The target is the effector protein PipB2 from Salmonella enterica.

Target sequence: MLFMADCEGANFKGANLSGTSLGDSNFKNACLEDSIMCGATLDHANVSGATLIRADMSGATLQGATIMAADMEGAILTRANLQKASFISTNLGEADLSEANFKKYQF

Starting binder sequence: SNLSPLEQLERRRDSWFYRHNGALGLADTLQEQIDERKAKVKPDDVEELAIIKAAEEQLAAVLRGAEDLKRRFIPANAEVMAARAAQ

Predicted complex (target, then binder):
């Protein structure tokens, strides 16, 4: 329900957004701390400057997402699709990137 | 369902292994993004040069974290090997 939404600076702390379509949405500087976004689609979303501390993004897709200067300390990104995502200046300390897809063959 | 003690050790060991691989994937991605920015940067673009320098520091931190995950994997694997030898 948030596809192409403008959520800049919004507070989603602890929110359950599992399976939600969030593609092309603006989450710049949003608070997504402790949120649950398992299997969510964030392809081409802008999450720059967002706080995603301990967010559960297991199996989410973030293909082509802009994730600059975000704080993803302790985030769970197991099996996430991160192809073409930008991570410059993002804190991924203690993040779980098990089986994340960064640069696989794309056809 | 409950995992056997050996299966619990194996899962913990495997967790460090997969997290380490993920960190290396991130490092490769960051290196590529740094290289792309370096290829386009003009020598007098002080702001872009600062971004690149910060990204290089980020990459170094990611690689240190990857090394820490490897250091956690090694003893976990030794525990699995010892437990298997005792069966």
């Amino acid at each position: 329900m948030l596809f192409m939404a403008d959520c800049e600076g919004a507070n989603f702390k602890g929110a359950n957004l599992s399976g939600t379509s969030l593609g092309d949405s603006n989450f710049k500087n949003a608070c997504l701390e402790d949120s649950i976004m398992c299997g969510a689609t964030l392809d081409h979303a802008n999450v720059s400057g967002a706080t995603l501390i301990r967010a559960d993004m297991s199996g989410a897709t973030l293909q082509g997402a802009t994730i600059m200067a975000a704080d993803m300390e302790g985030a769970i990104l197991t099996r996430a699709n991160l192809q073409k995502a930008s991570f410059i200046s993002t804190n991924l300390g203690e993040a779980d990137l098990s089986e994340a897809n960064f640069k696989k063959y794309q056809f | 369902s409950n995992l056997s003690p050996l299966e619990q050790l194996e899962r913990r060991r495997d967790s460090w292994f997969y997290r380490h691989n993920g960190a290396l994937g991130l490092a490769d991605t960051l290196q590529e993004q740094i290289d792309e920015r370096k290829a386009k940067v003009k020598p007098d673009d002080v702001e872009e040069l600062a971004i690149i320098k910060a990204a290089e520091e980020q990459l170094a931190a990611v690689l240190r974290g990857a090394e820490d995950l490897k250091r956690r994997f090694i003893p976990a694997n030794a525990e699995v090997m010892a437990a298997r030898a005792a069966q």

Every structure and every effect on binding described here comes from computational prediction, and none has been measured.

Do the mutations A23->L, G25->L and L26->F impair binding to the target?

Prediction: yes, binding is impaired. In the starting binder, L26 on helix 1 rests against a hydrophobic patch made of the target's F87, L92, L97 and F102, while A23 and G25 only graze its L97 and F102. The variant cannot be placed reliably on the target. Enlarging three neighbours at once may crowd the patch, though we cannot single out any one of them.

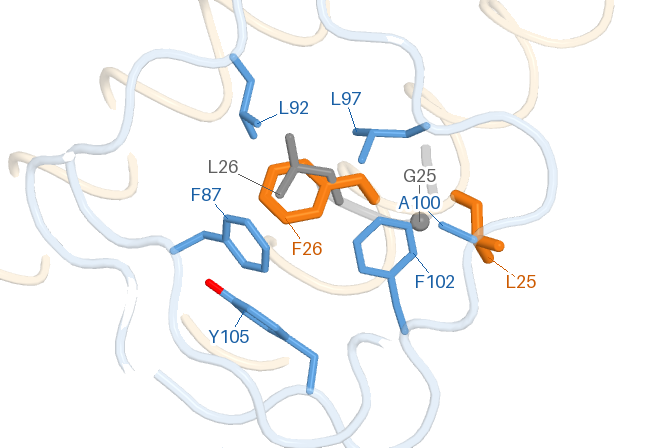
L26->F and G25->L near the target's F87, L92, L97 and F102, with old side chains in gray, new ones in orange and target residues in blue. Here and below, any dashes link polar atoms that lie close in one sampled model; some don't hold up in repeat predictions, and the text doesn't count them.

Could Y18->S, G25->K and T29->L give the binder a tighter hold?

Prediction: no, a looser hold, with no dependable bound structure. The binder's Y18 lies against the target's S98 and E99, and serine is probably too short to cover them. Its G25 and T29 both skim the target's F102, so the variant also brings a charge and extra bulk to the edge of the hydrophobic patch.

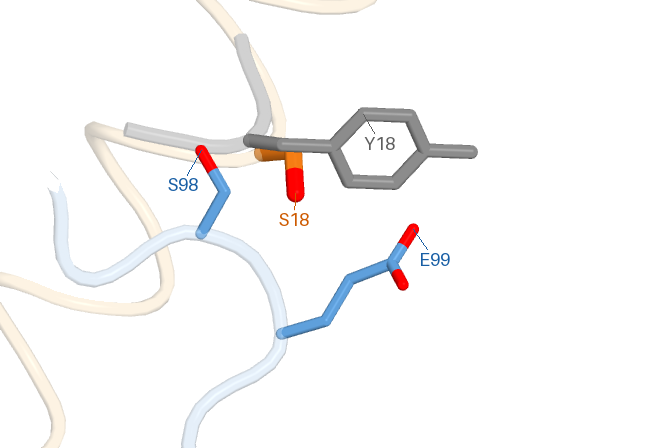
Y18->S beside the target's S98 and E99.

What happens to binding if we go with R19->F and L26->Y?

Prediction: it gets weaker, and the binder's position becomes uncertain. R19 on helix 1 lies along the target's acidic D96 and makes a backbone hydrogen bond to its S98. Phenylalanine removes a positive charge that suits this spot, while tyrosine at binder position 26 brings a polar hydroxyl to a greasy surface. Either could be costly.

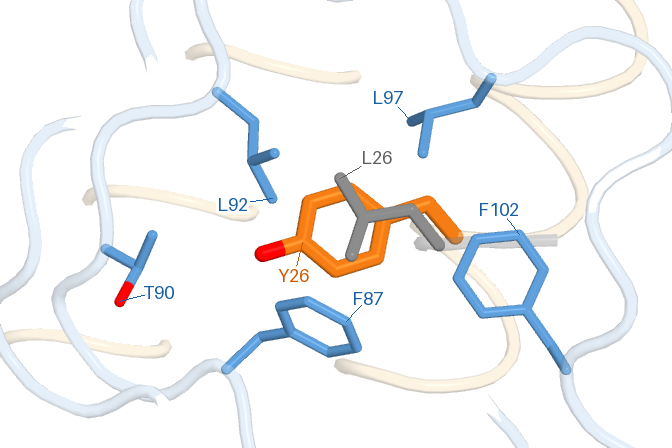
L26->Y overlaid on the earlier pose, with the target's F87, T90, L92, L97 and F102.

Would you call S15->N with Q33->V a favourable change for binding?

Prediction: no, unfavourable. The binder's S15 hardly reaches the target's S98, but its Q33 hydrogen bonds to the backbone of the target's A85 and F87 and leans on I88. Valine has no side-chain amide to make such bonds, which may be why no convincing complex emerges.

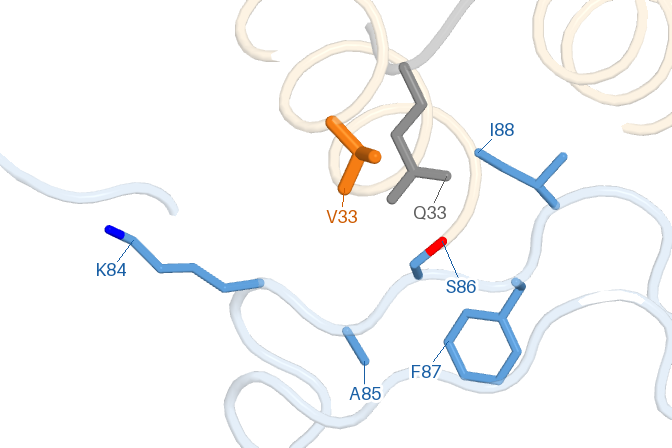
Q33->V near the target's A85, F87 and I88.

Do A55->L, G65->I and L69->Y impair binding?

Prediction: no, they improve it greatly. All three lie on helix 2 of the binder. L55 keeps the contact that alanine had with the target's I88, now with a larger hydrophobic side chain. Positions 65 and 69 previously had no lasting contact, but I65 now settles against the target's L92 and G93, and Y69 lies on its E94 and hydrogen bonds to the backbone of E94 and A95.

Nearby, the binder's R72 gains a salt bridge to E94, although its D68 comes close to that same negative charge. Helix 1 gives up a little, as Y18, L26 and L30 stop pressing on the target's E99, L92 and F87, respectively. The gain probably comes from helix 2 covering more of the target, with the credit shared among the mutations. This variant becomes the current lead, and all three are carried forward.

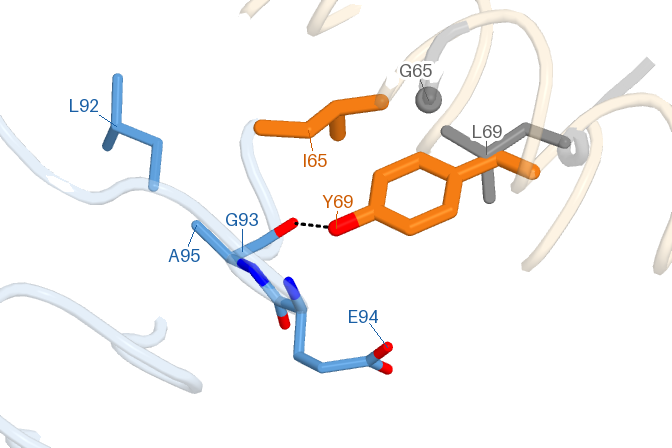
L69->Y and G65->I with the target's L92, G93, E94 and A95.

Could L26->K and I65->V tighten the hold of the current lead?

Prediction: no, the hold is far looser, and no trustworthy arrangement is found. Lysine puts a charge where the binder's L26 meets the target's F87, L97 and F102, and burying an unpaired charge is usually expensive. Valine also shortens the side chain that reaches the target's L92 and G93.

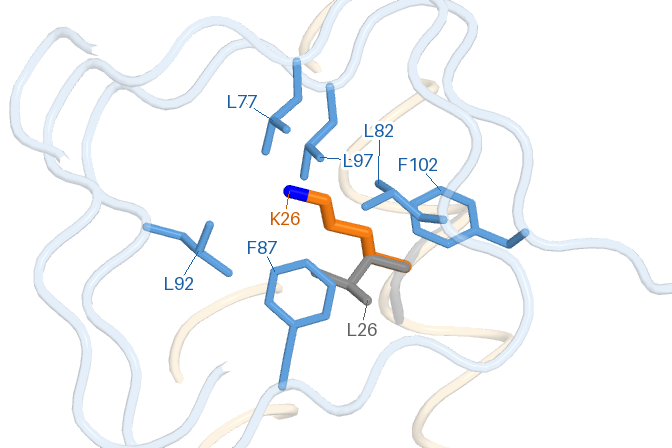
L26->K overlaid on the earlier pose, among target residues including F87, L92, L97 and F102.

What happens if we make S15->L, R19->H and Y69->F?

Prediction: binding gets much weaker, with the binder's placement left in doubt. In the current lead, R19 forms a salt bridge with the target's D96, which a shorter, mostly neutral histidine is unlikely to keep. Phenylalanine retains the ring of Y69 but lacks the hydroxyl for bonding to the backbone of the target's E94 and A95. These losses seem more telling than the change at the binder's peripheral S15.

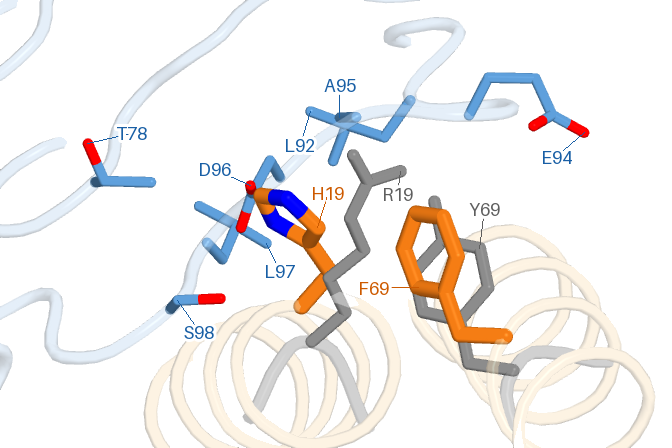
R19->H and Y69->F overlaid on the earlier pose, near the target's E94, A95, D96 and S98.

Is the combination of L26->F, A54->E and L55->M favourable for binding?

Prediction: no, strongly unfavourable, and no bound structure can be relied on. The binder's A54 and L55 both touch the target's I88, so this hydrophobic contact receives a charged glutamate and a more flexible methionine. Phenylalanine again replaces the binder's L26 on the aromatic and leucine patch, so the trouble could lie on either helix.

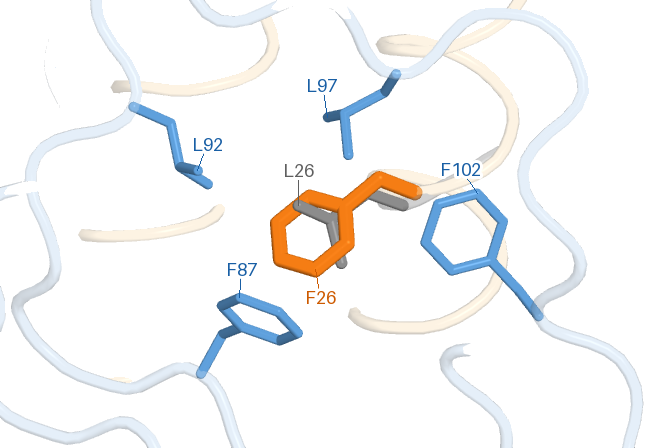
L26->F with the target's F87, L92, L97 and F102.

Do Y18->E, Q58->R and Y69->R impair binding?

Prediction: yes, severely, and the variant finds no clear place on the target. Q58 on helix 2 sits against the target's F87 and hydrogen bonds to the backbone of its S89 and T90, a fit that the longer arginine may be unable to copy. The variant also loses the Y69 ring from the target's E94, and it puts a negative charge at binder position 18, near the target's acidic E99.

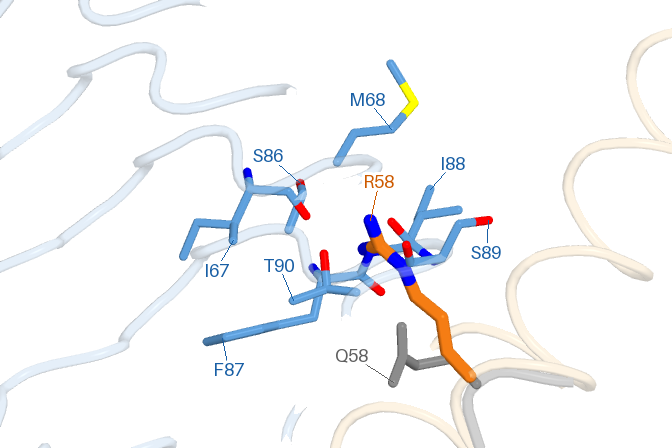
Q58->R overlaid on the earlier pose, near the target's F87, I88, S89 and T90.

Could R19->H, G22->Y and Y69->A give a tighter hold?

Prediction: no, a much looser one, without a credible complex. The binder's G22 passes lightly over the target's L97, S98 and F102, where a tyrosine may not have room. Meanwhile, histidine probably gives up the salt bridge to the target's D96, and alanine removes both the ring and the hydroxyl that engage its E94 and A95.

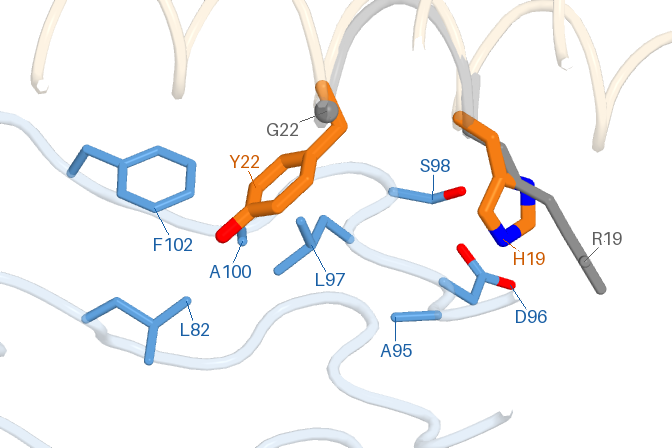
G22->Y and R19->H overlaid on the earlier pose, near the target's D96, L97, S98 and F102.

What happens to binding with Y18->R and A23->M?

Prediction: it improves. In the current lead, Y18 only brushes the target's S98 and E99, whereas R18 lies against E99, a suitable neighbour for a positive side chain, although no salt bridge is seen. A23 scarcely reaches the target's L97, whereas the long, flexible M23 contacts both A95 and L97. Each turns a marginal contact into a fuller one, and either or both may explain the gain. This variant becomes the current lead, adding R18 and M23 to the helix 2 mutations.

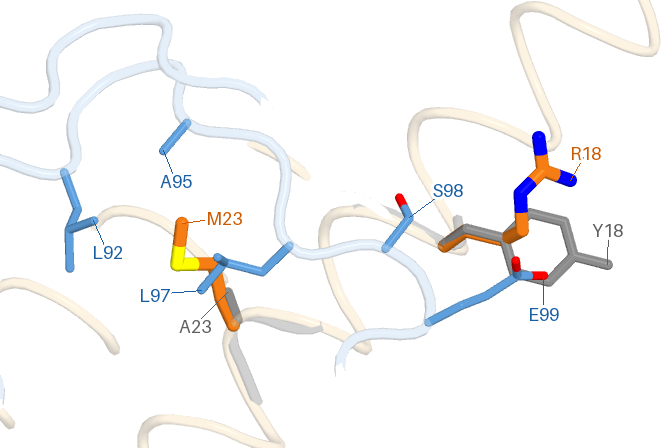
A23->M and Y18->R with the target's L92, A95, L97, S98 and E99.

Would R19->E, L55->I and D68->E be a favourable change?

Prediction: no, very unfavourable, and the binding mode is unresolved. The binder's R19 now hydrogen bonds to the backbone of the target's E94, as well as contacting D96 and S98. Glutamate reverses its charge beside an acidic loop, a plausible source of repulsion. D68->E keeps a negative charge near the target's E94, and L55->I changes the shape offered to its I88.

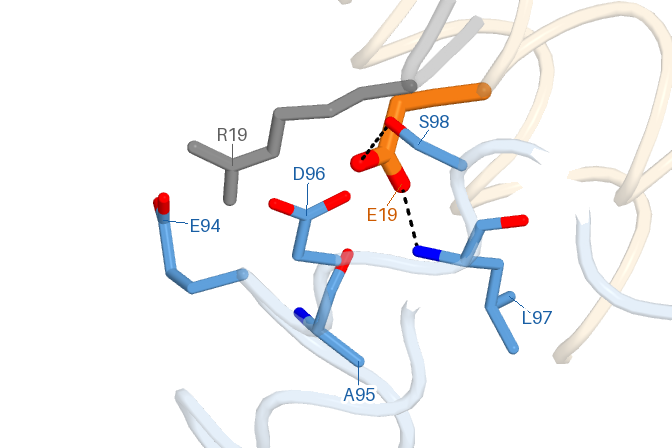
R19->E beside the target's loop from E94 to S98.

Do S15->A and G22->D impair binding?

Prediction: yes, heavily, leaving no reliable picture of the complex. The binder's S15 has only a faint contact with the target's S98, and its G22 a faint one with L97 and F102. Those contacts alone do not explain so large a loss. One possibility is that the helix needs a tiny residue at position 22 to lie close, and that aspartate brings both bulk and charge into the gap.

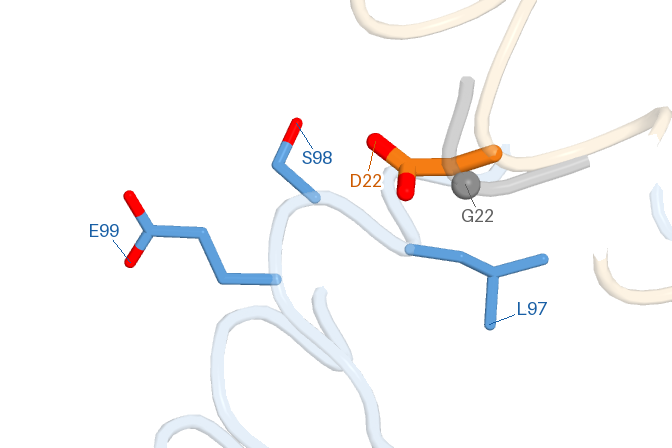
G22->D near the target's L97, S98 and E99.

Could S15->K and V41->A give the binder a tighter hold?

Prediction: no, the hold stays similar. Lysine at binder position 15 grazes the target's S98 just as serine does, and position 41, in a binder loop, stays clear of the target with either residue. The contact from the binder's R18 to E99 and the bond from its Q33 to A85 drop out with little apparent cost. The current lead stays. The tolerance at position 15 hints that earlier losses involving S15 owe more to the accompanying mutations.

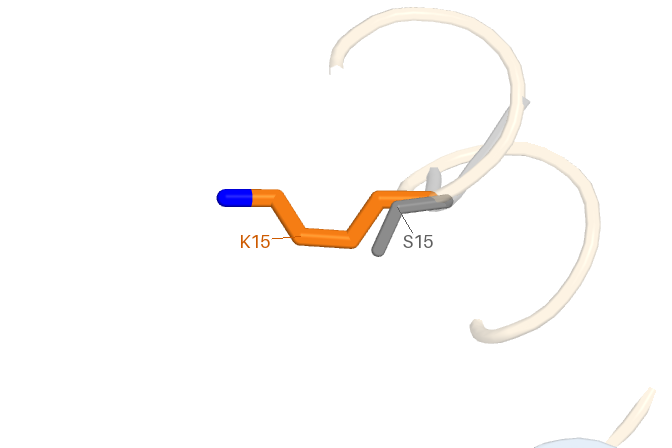
S15->K, with no target residue close enough to be drawn.

What happens if we go with R19->V, L26->A and I65->V?

Prediction: binding gets far weaker, and the binder no longer docks convincingly. Every one of these mutations shortens a side chain at the interface. The binder has less with which to reach the target's E94 and D96 from position 19, its F87, L97 and F102 from position 26, and its L92 and G93 from position 65. The losses may well add up.

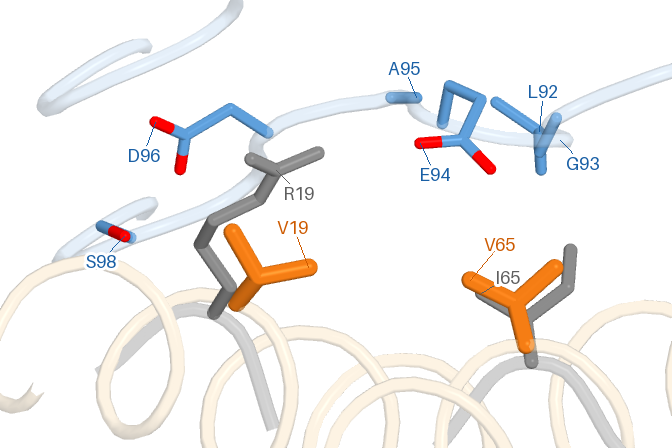
R19->V and I65->V overlaid on the earlier pose, near the target's L92, G93, E94 and D96.

Are L26->F, L30->H and Q58->S favourable for binding?

Prediction: no, highly unfavourable. Here we do have a bound structure to inspect. The binder's F26 keeps the target's F87, L97 and F102 and adds L92, while H30 skims F87 much as leucine does. S58 keeps a hydrogen bond to the backbone of the target's S89, but loses the one to T90 and the contacts with F87 and I88.

Elsewhere, the binder's M23 leaves the target's A95 and L97, and its R18 trades the E99 contact for a backbone hydrogen bond to S98. A new salt bridge from the binder's E36 to the target's K104 does not make up the difference. Phenylalanine can evidently reach the patch, but it may displace helix 1, and the shorter residue at position 58 could matter just as much.

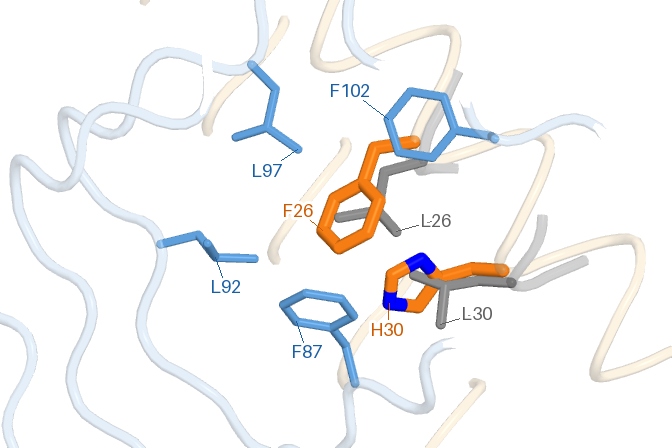
L26->F and L30->H with the target's F87, L92, L97 and F102.

Do S15->H and Q58->R impair binding?

Prediction: yes, greatly, and the pairing with the target becomes uncertain. Binder position 15 sits at the fringe near the target's S98 and has already accepted lysine, so suspicion falls on Q58->R. Glutamine fits against the target's F87 and I88 while bonding to the backbone of S89 and T90, and arginine may be too long to do both. That remains an inference, since two residues change.

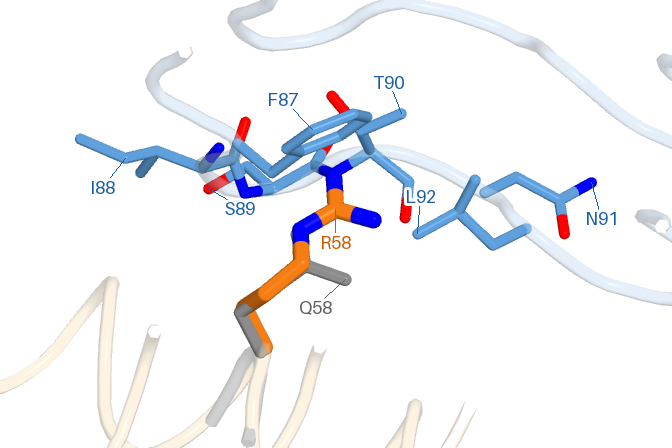
Q58->R overlaid on the earlier pose, beside the target's stretch from F87 to L92.

Could R18->N, R19->G and D68->H give a tighter hold?

Prediction: no, a far looser hold, with no well-defined complex. The binder loses both arginines facing the target's acidic E94, D96 and E99, and glycine may also destabilise helix 1. Replacing the binder's D68 removes a negative charge near the target's E94, which could help in principle, but any benefit is hidden here.

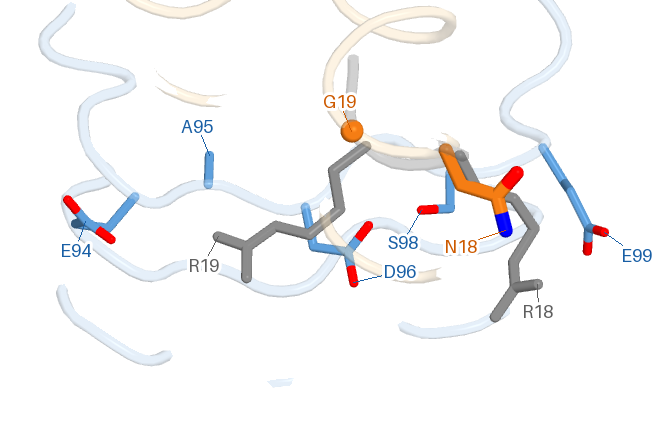
R19->G and R18->N overlaid on the earlier pose, near the target's E94, D96, S98 and E99.

What happens to binding with G25->S and I51->L?

Prediction: it is roughly unchanged. The binder's S25 makes a fuller contact with the target's F102 than glycine does, while position 51 on helix 2 only brushes I88 with either side chain. The hydrogen bond from the binder's Q33 to the backbone of the target's A85 is lost. These modest changes appear to be tolerated without adding anything overall, so the current lead stays.

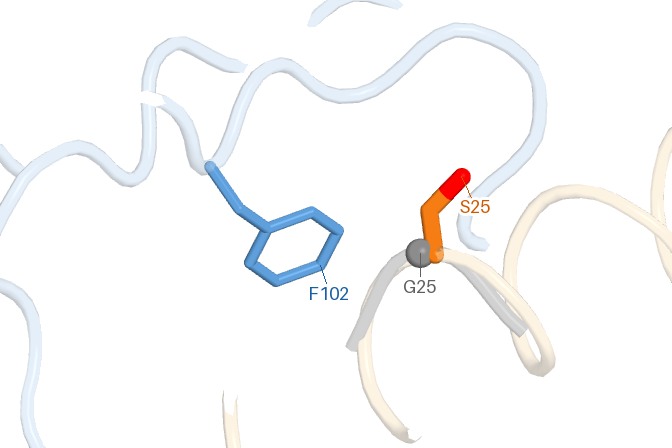
G25->S beside the target's F102.

The best design overall therefore carries Y18->R, A23->M, A55->L, G65->I and L69->Y. It is predicted to bind far better than the starting binder, and its interface is modelled with confidence.

Final binder sequence: SNLSPLEQLERRRDSWFRRHNGMLGLADTLQEQIDERKAKVKPDDVEELAIIKALEEQLAAVLRIAEDYKRRFIPANAEVMAARAAQ

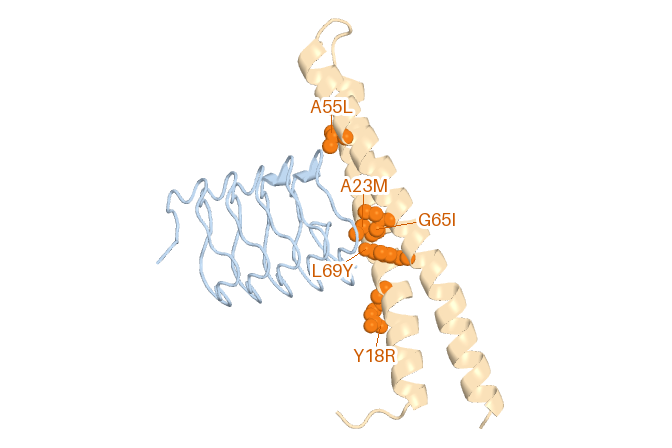
The whole final complex, with the target in pale blue, the binder in pale orange and side chains that differ from the start as orange spheres.

So what does this target want from a binder? The predictions favour two helices that together cover its surface from A85 to K103, though each preference is inferred from mutations made in groups. On the hydrophobic side, they favour leucine at binder position 26 against the target's F87, L97 and F102, methionine at 23 against A95 and L97, alanine and leucine at 54 and 55 against I88, and isoleucine at 65 against L92 and G93.

The target's exposed backbone appears to suit polar side chains of the right length: glutamine at binder position 58 for S89 and T90, tyrosine at 69 for E94 and A95, and glutamine at 33 for A85, although that last bond can lapse at little predicted cost. Its acidic E99, D96 and E94 are met by the binder's arginines at 18, 19 and 72. The binder's T29 adds a contact with F102, and its E32 forms a salt bridge with K103.

The predictions argue against replacing the binder's R19, L26, Q58 or Y69, against bulk or charge at its G22, and against bringing charges onto the hydrophobic contacts or more acid toward the acidic loop. Binder positions 15, 25, 41 and 51 accept at least some changes, with no predicted gain.